# Fitting a minibinder to sigma-24

How do you cover a greasy surface that has arginines along its edges? A binder has to bury leucines, valines and aromatic rings while leaving the neighboring charges with partners or with water. That is the problem at this site on the bacterial RNA polymerase subunit sigma-24.

Here is the target: MAAVPSKTAADAGRLAMTEQEFRHFYAETARPLKSYLTRITGQADLADDLLQEAYYRMLRAELPALDAQQMKNYLYKVATNLTRDHFRRPSRQETPAEEMQIADPRAVGSSASLDIQRVLSTIKPQEREMVWLAYVEGASHREISAITGVKESSVRPLLYRIRQKLAALLCDSGLDGGSK

And here is our starting minibinder, 76 residues long: MEEEILSYLKELVKAAKSEDNQILFLYMYLDFLQIRDKETADFIIRVLDRNFDKFSEEERRIYRRLRRVLIEYISS

Here is the predicted structure of the unmutated complex.
């Protein structure tokens, strides 16, 4: 029993510490997390392995009382760190050609798929994390900072630049065809 | 049904009225394009439902059609 019930006066945030709370938390978070990790790593199998490890670490962590959103943020922080550790390799040196398979060529085989891959390749891995967290998860800038390690004051300008770049490339690729 | 879902998601990307919605729809399109299964379809419904209040009328019309196909796909 991993529950920390003694600090329960107003601490409903530790709901995922019981088996029932964990099942609900897992049901709410597992699929989005897999998509997040697949987007960042480009490899669905790796994403599955990292997802399992992230949950395992979260359940074994000695955390203060957290509400459901804070637990989700912690889960993403653990998962993000796991992806970075995986790609950092023993050399620790920045790899000049950091090639992640962001999209499987088998997916559609169209020019739109290639243009999207080109756009994503111009965005740093950490910036890809921020975009997902901001627009898919709806995380606040503070939460994004805590998950990614990016300084909070940098989150807004980075998101703005990435947003403009993505919108422009979608317009050029025909996916932003506007209303015809 | 998978191709129909992708077609509606592309239609959403093209119909987007804001950069925020455009990026959201793009990521849902990419997610289904890369992982074509029922769990991903369910995830897309949850994300788009959560953001429905931010959609324009046109985006809502397209999403209602997409949502119906997503539900049918999950049930198949």
């Amino acid at each position: 029993m991993a529950a920390v019930p003694s600090k329960t006066a107003a601490d409903a945030g530790r709901l995922a510490m019981t088996e029932q709370e964990f099942r609900h938390f897992y049901a709410e978070t597992a699929r989005p997390l897999k998509s997040y990790l697949t987007r960042i790593t480009g490899q669905a199998d790796l994403a599955d392995d990292l997802l399992q490890e992230a949950y395992y670490r979260m359940l074994r962590a000695e955390l203060p009382a957290l509400d459901a959103q804070q637990m989700k943020n912690y889960l993403y922080k653990v998962a993000t760190n796991l992806t970075r550790d995986h790609f950092r390799r023993p050399s620790r040196q920045e790899t000049p050609a950091e090639e992640m398979q962001i999209a499987d060529p088998r997916a559609v085989g169209s020019s739109a798929s290639l243009d999207i891959q080109r756009v994503l390749s111009t965005i740093k891995p950490q910036e890809r994390e921020m975009v997902w967290l901001a627009y898919v998860e709806g995380a606040s800038h503070r939460e994004i900072s805590a998950i990614t390690g990016v300084k909070e004051s940098s989150v807004r300008p980075l998101l703005y630049r990435i947003r403009q770049k993505l919108a422009a490339l979608l317009c050029d690729s025909g996916l932003d065809g506007g209303s015809k | 049904m998978e191709e129909e879902i992708l077609s509606y998601l592309k239609e959403l990307v093209k119909a987007a009225k804001s950069e925020d919605n455009q990026i959201l729809f793009l990521y849902m399109y990419l997610d289904f394009l890369q992982i074509r299964d029922k769990e991903t379809a369910d995830f897309i419904i949850r994300v788009l439902d959560r953001n429905f209040d931010k959609f324009s009328e046109e985006e809502r019309r397209i999403y209602r059609r997409l949502r119906r196909v997503l539900i049918e796909y999950i049930s198949s």

Nothing here is measured: the structures are predicted, and each change in binding reflects a model's assessment of that variant's interface.

The binder's second helix lays I23, L26, Y27 and L30 against a surface that includes target I116, V131, W132, L166 and L170. Around them, binder E19 and D20 pair with target R163, and binder D31 with target R39. A loop then leads into the third helix, which passes target R31 and V136. Each step makes one substitution in the running best, initially this design.

## 1. D to S at position 37

We begin in the loop, where binder D37 only grazes target R31. Serine, placed in the running best, shifts predicted binding very unfavorably. The model can no longer place the binder reliably, and the loss of so faint a contact hardly explains that. We keep D37.

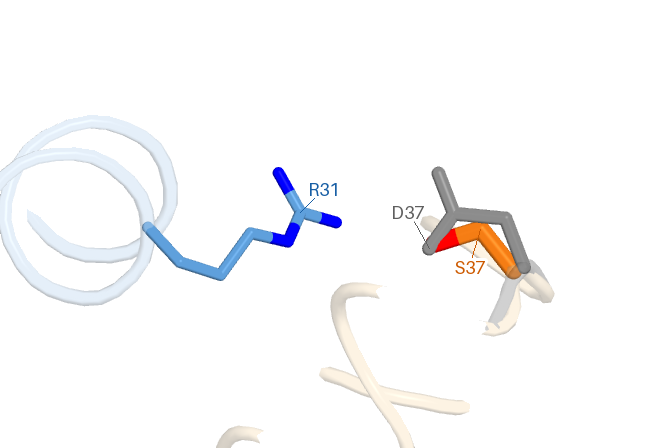
D to S at position 37, overlaid on the earlier pose near target R31, with the old side chain gray, the new one orange and target residues blue. Here and below, any dashes link polar atoms that lie close in one sampled model; some don't hold up in repeat predictions, and the text doesn't count them.

## 2. D to T at position 37

Now threonine replaces that same aspartate at the fringe of target R31. When this is modeled, the complex is essentially unaffected. T37 makes no lasting contact with the target, so the charge appears dispensable; perhaps branched threonine supports the loop's shape as serine cannot. With nothing gained, D37 stays.

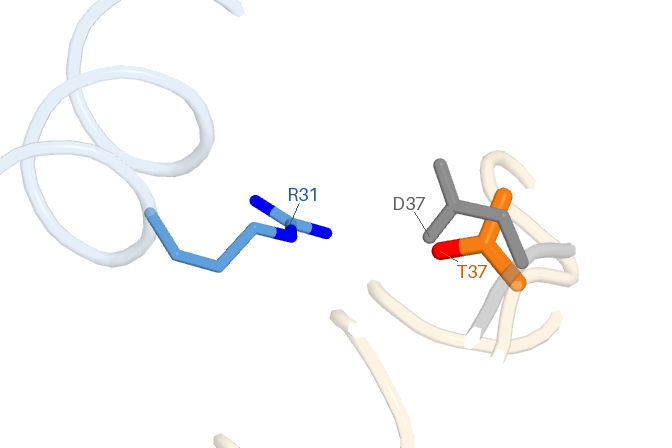
D to T at position 37, beside target R31.

## 3. Q to Y at position 22

In the second helix, binder Q22 rests against target L170. There is reason to expect that tyrosine here makes binding much weaker. No dependable bound arrangement emerges. A ring could suit a leucine neighbor, but this one may be too bulky, and we keep glutamine.

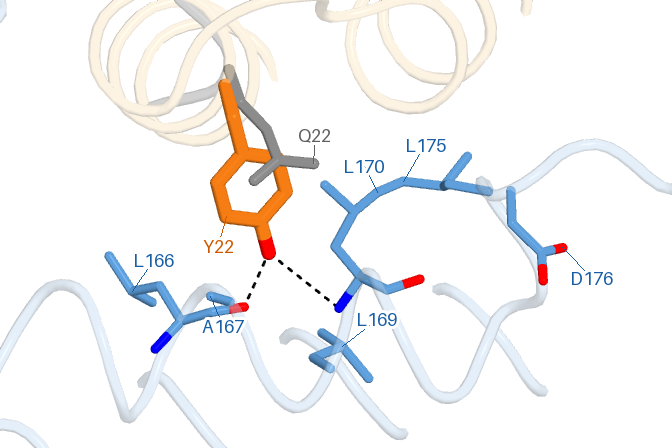
Q to Y at position 22, with target L166, A167, L170 and L175.

## 4. R to F at position 50

Binder R50, in the third helix, donates a hydrogen bond to the backbone of target V136. Phenylalanine seems, in the prediction, to hurt binding badly, and the binder's position becomes uncertain. Its ring has no equivalent donor, which probably matters. R50 remains.

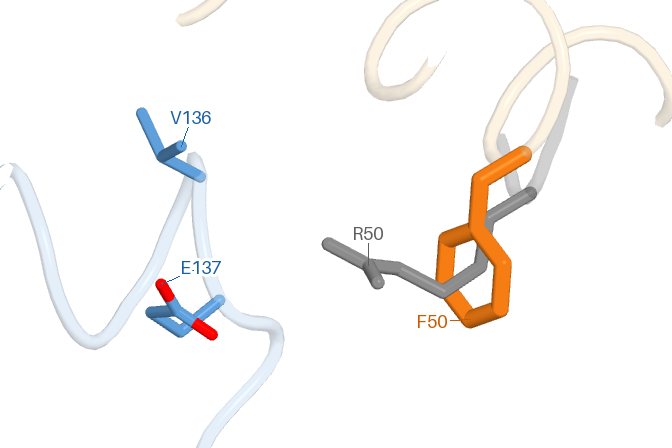
R to F at position 50, with target V136 and E137.

## 5. D to H at position 31

Back in the second helix, binder D31 forms a hydrogen bond with target S35 and a salt bridge with target R39. Putting histidine into the running best shifts computed binding sharply for the worse, leaving no trustworthy complex. A larger, mostly neutral ring is presumably a poor stand-in for a carboxylate, and we retain D31.

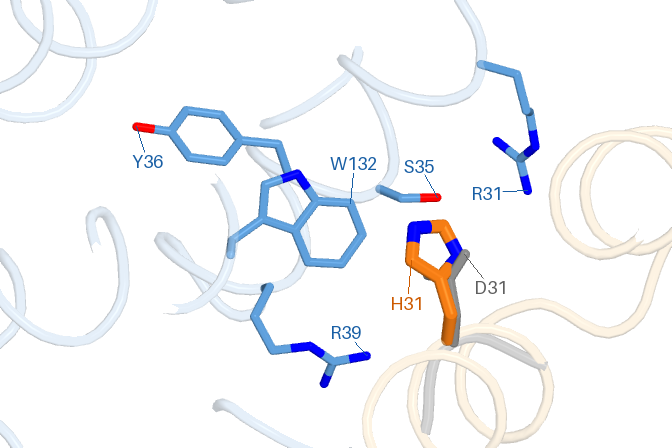
D to H at position 31, overlaid on the earlier pose near target R31, S35 and R39.

## 6. Q to W at position 22

We return to binder Q22 and its contact with target L170. When tryptophan is modeled here, the complex is greatly destabilized and its geometry unresolved. Both aromatic substitutions now suggest limited room for a rigid ring. Glutamine stays.

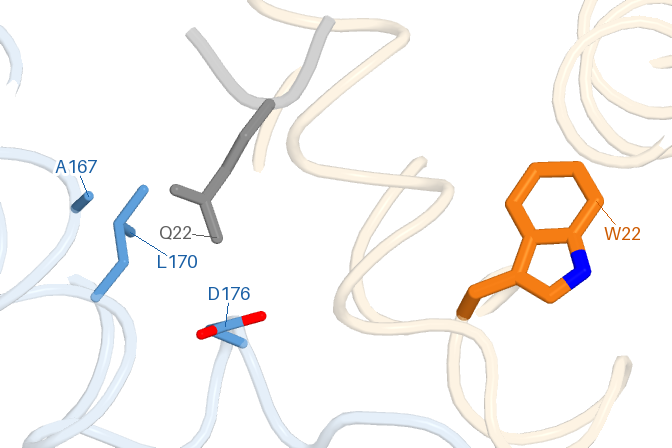
Q to W at position 22, overlaid on the earlier pose near target A167, L170 and D176.

## 7. R to Y at position 36

Binder R36 sits in the loop without a consistent partner on the target. We can expect tyrosine here to make binding far weaker, and the model finds no convincing placement. The contacts do not explain this result. We keep the arginine.

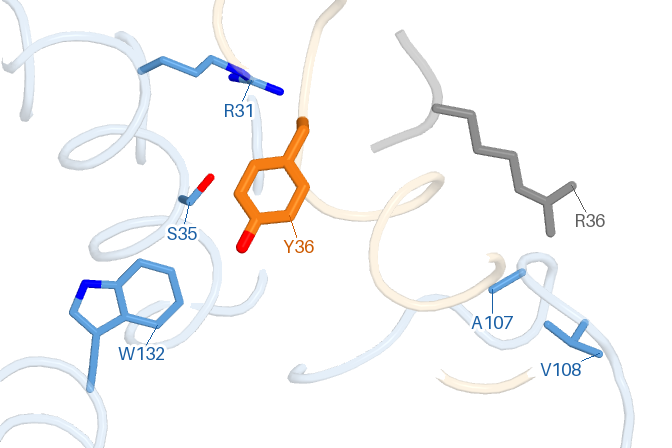
R to Y at position 36, overlaid on the earlier pose near target R31, S35, A107 and V108.

## 8. D to T at position 31

Next, threonine replaces binder D31, the partner of target S35 and R39. This seems to hurt predicted binding severely, with no clear docking left to inspect. A hydroxyl can form hydrogen bonds but not a salt bridge, so the missing charge is a likely cause. D31 is kept.

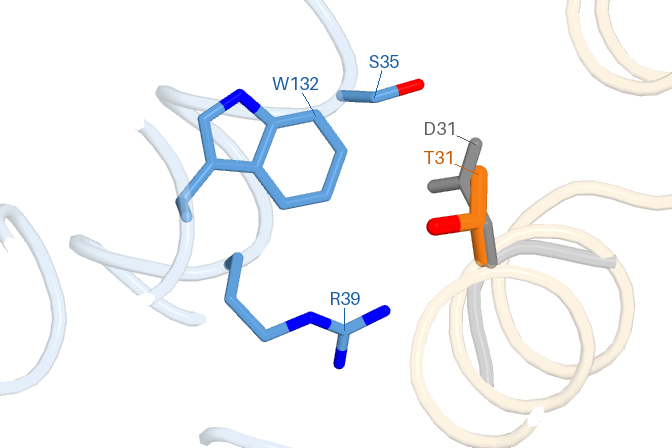
D to T at position 31, overlaid on the earlier pose near target S35, R39 and W132.

## 9. L to K at position 26

Binder L26, midway along the second helix, nestles against target I116 and L170. Lysine, placed in the running best, gives a large unfavorable shift in modeled binding. The resulting structure is unreliable, but burying a charge among hydrocarbon side chains would plausibly be expensive. Leucine stays.

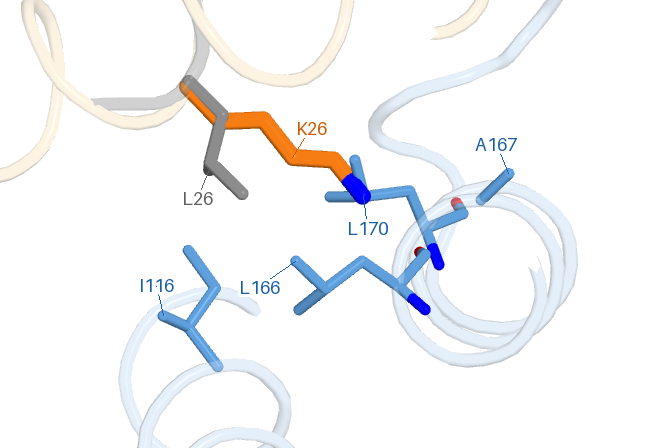
L to K at position 26, overlaid on the earlier pose near target I116, L166 and L170.

## 10. V to E at position 47

In the third helix, binder V47 meets target V136. With glutamate modeled in its place, the complex is strongly destabilized, and the binder has no definite seat. A carboxylate would probably give up water here and get nothing back from the target valine. We retain V47.

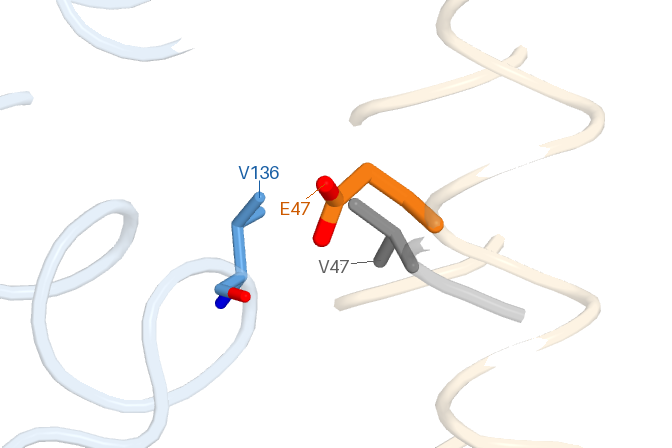
V to E at position 47, beside target V136.

## 11. Y to F at position 29

Binder Y29, in the second helix, leans on target I116, and phenylalanine removes only its hydroxyl. There is reason to expect much weaker binding, with the model unsure how the partners meet. The contacts offer no explanation, since Y29 shows no hydrogen bond to the target. The tyrosine remains.

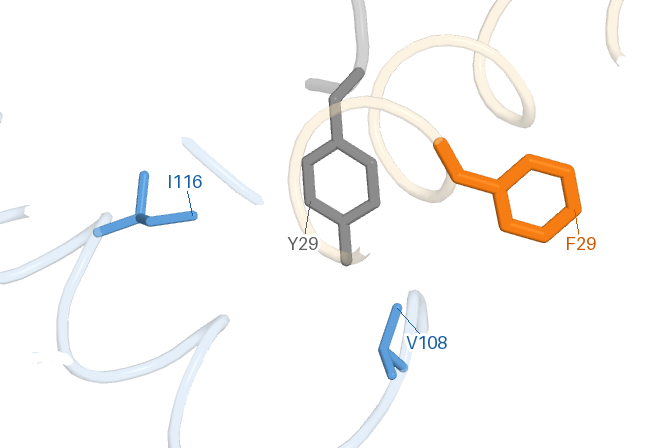
Y to F at position 29, overlaid on the earlier pose near target V108 and I116.

## 12. R to W at position 36

Now tryptophan replaces binder R36, which has no persistent target contact. It seems to do great harm to computed binding, and no credible arrangement appears. Taken with tyrosine, this suggests that an aromatic ring, or the loss of arginine, may disturb the loop itself. The starting design is still the running best.

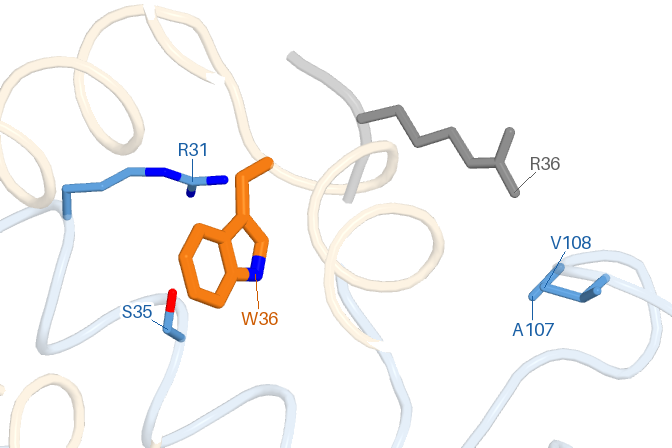
R to W at position 36, overlaid on the earlier pose near target R31, S35, A107 and V108.

## 13. I to F at position 35

Next door in the loop, binder I35 lies against target R31. Phenylalanine, placed in the running best, shifts predicted binding very favorably. F35 still touches target R31 and also reaches target K34, T38 and A44, while binder L30 picks up target L120. The longer, flat side chain probably covers nonpolar surface beyond isoleucine's reach, including the hydrocarbon stem of that lysine. We carry F35 forward.

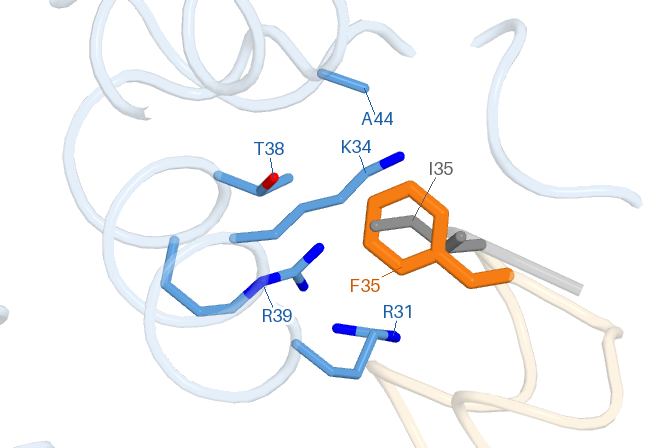
I to F at position 35, with target R31, K34, T38, R39 and A44.

## 14. D to S at position 31

In the new running best, binder D31 still hydrogen-bonds to target S35, but its salt bridge is with target R31. When serine is modeled here, the complex is heavily destabilized and poorly defined. Histidine, threonine and serine all lack the negative charge, which points to a need for it among these target arginines. D31 stays.

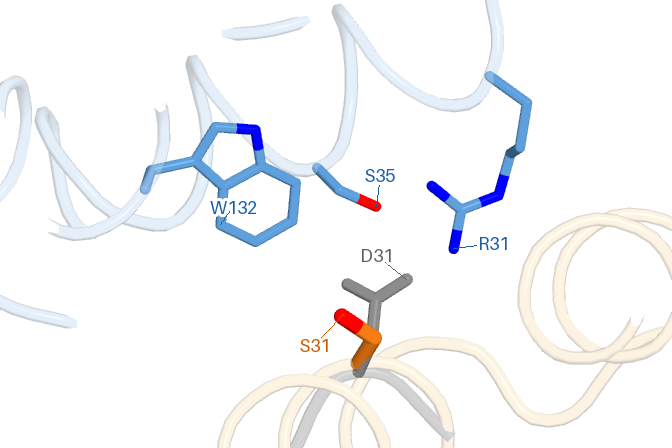
D to S at position 31, overlaid on the earlier pose near target R31, S35 and W132.

## 15. T to I at position 40

Binder T40, in the third helix, both touches target R31 and hydrogen-bonds to it. We have reason to expect that isoleucine makes binding weaker. I40 keeps the packing without the hydrogen bond. Binder D31 also loses its salt bridge to target R31, and binder L24 and F35 lose target V136 and A44, respectively.

New contacts from binder E19 to target A167 and binder F43 to target V136 apparently cannot compensate. The hydroxyl may hold target R31 in position for its other partners, and we keep T40.

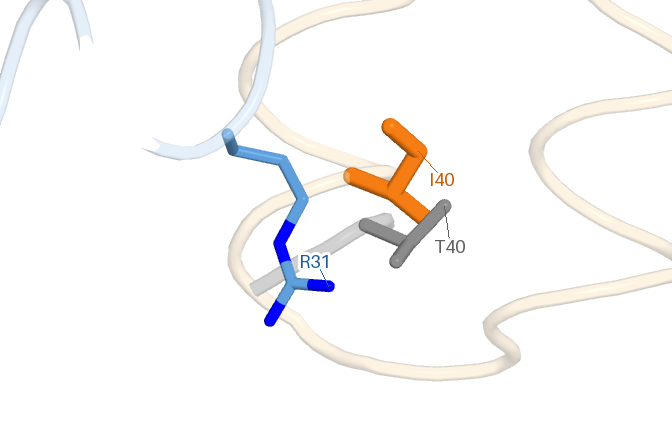
T to I at position 40, beside target R31.

## 16. F to L at position 35

Binder F35 spans target R31, K34, T38 and A44. Leucine, also hydrophobic, seems to hurt modeled binding greatly. L35 touches only target K34 and S35. Target R31 loses its salt bridge with binder D31, its hydrogen bond with binder T40 and its packing with binder F43.

Binder E39 does gain a salt bridge to target R31, and binder L30 gains packing and a backbone hydrogen bond with target R39. Still, both aliphatic residues trail phenylalanine, suggesting that the ring's size and shape matter. F35 stays.

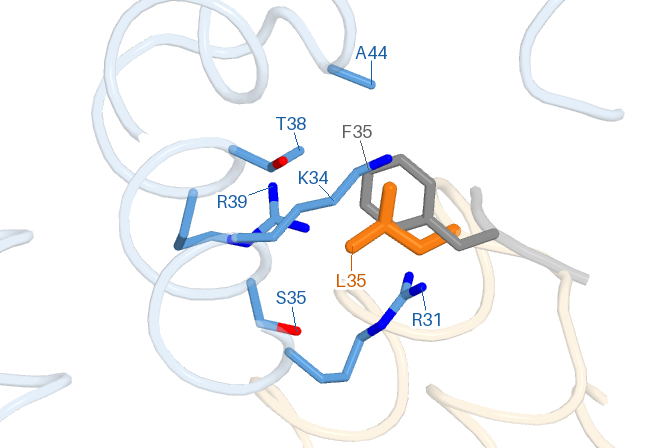
F to L at position 35, with target R31, K34, S35, T38 and A44.

## 17. Q to G at position 34

At the end of the second helix, binder Q34 hydrogen-bonds to target R39. Glycine in the running best shifts predicted binding steeply downward and leaves the docking in doubt. Removing the side chain probably costs that bond and may also loosen the helix just before binder F35. We keep Q34.

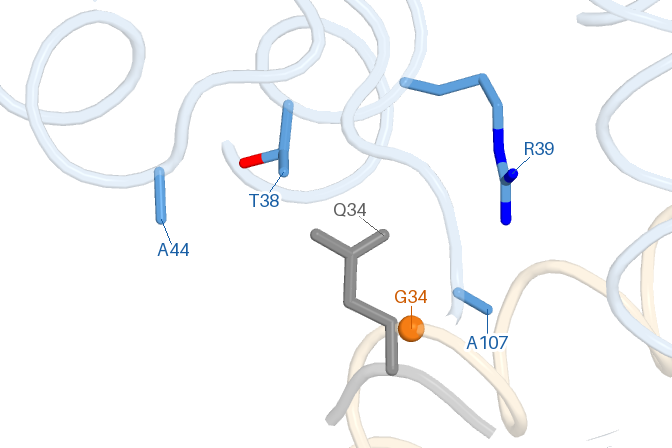
Q to G at position 34, overlaid on the earlier pose near target T38, R39 and A44.

## 18. Y to F at position 27

Binder Y27, in the second helix, sits among target R39, V131, W132 and V136. When phenylalanine is modeled here, the complex is stabilized. F27 keeps those neighbors and adds target L120. The tyrosine showed no hydrogen bond to the target, so removing its hydroxyl likely eases burial in this largely nonpolar pocket. We carry F27 forward.

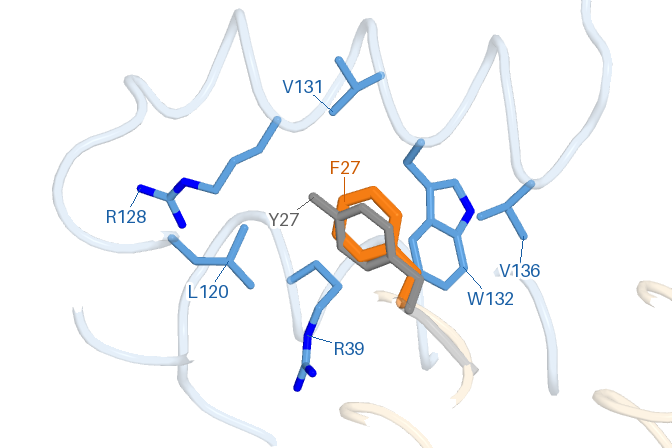
Y to F at position 27, with target R39, L120, V131, W132 and V136.

## What the target asks of a binder

The best design overall combines I to F at position 35 with Y to F at position 27. Its interface is modeled with confidence, and its predicted binding is far better than at the start.

Here is its sequence: MEEEILSYLKELVKAAKSEDNQILFLFMYLDFLQFRDKETADFIIRVLDRNFDKFSEEERRIYRRLRRVLIEYISS

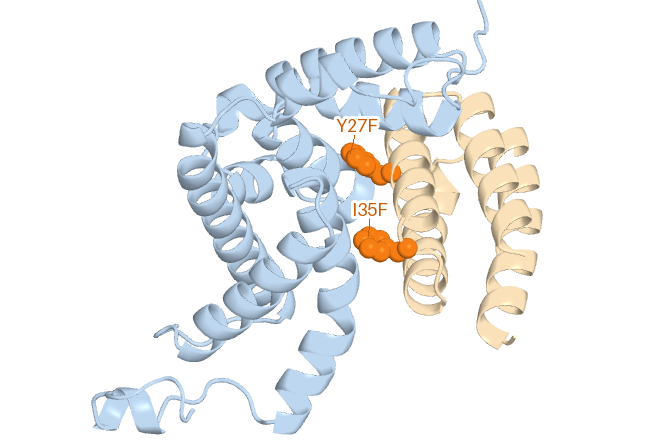
The whole final complex, with the target pale blue, the binder pale orange and the substituted binder side chains F27 and F35 as orange spheres.

The predictions favor a nonpolar center: binder L26 against target I116 and L170, binder F27 in the pocket around target V131 and W132, and binder V47 on target V136. Binder I23, L30 and F43 extend that packing, though we never varied them. In the loop, position 35 does best with an aromatic ring that reaches from target R31 to A44.

Around that center, they favor specific polar partners. These are a carboxylate at binder position 31 for target S35 and a nearby arginine, an amide at 34 for target R39, a hydroxyl at 40 for target R31, and an arginine at 50 for the backbone of target V136.

They disfavor removing those groups, putting lysine at 26 or glutamate at 47, and adding large rings at 22 or 36. They also caution against treating similar residues alike: dropping a tyrosine hydroxyl helps predicted binding at binder position 27, while at position 29 the predictions strongly favor keeping it.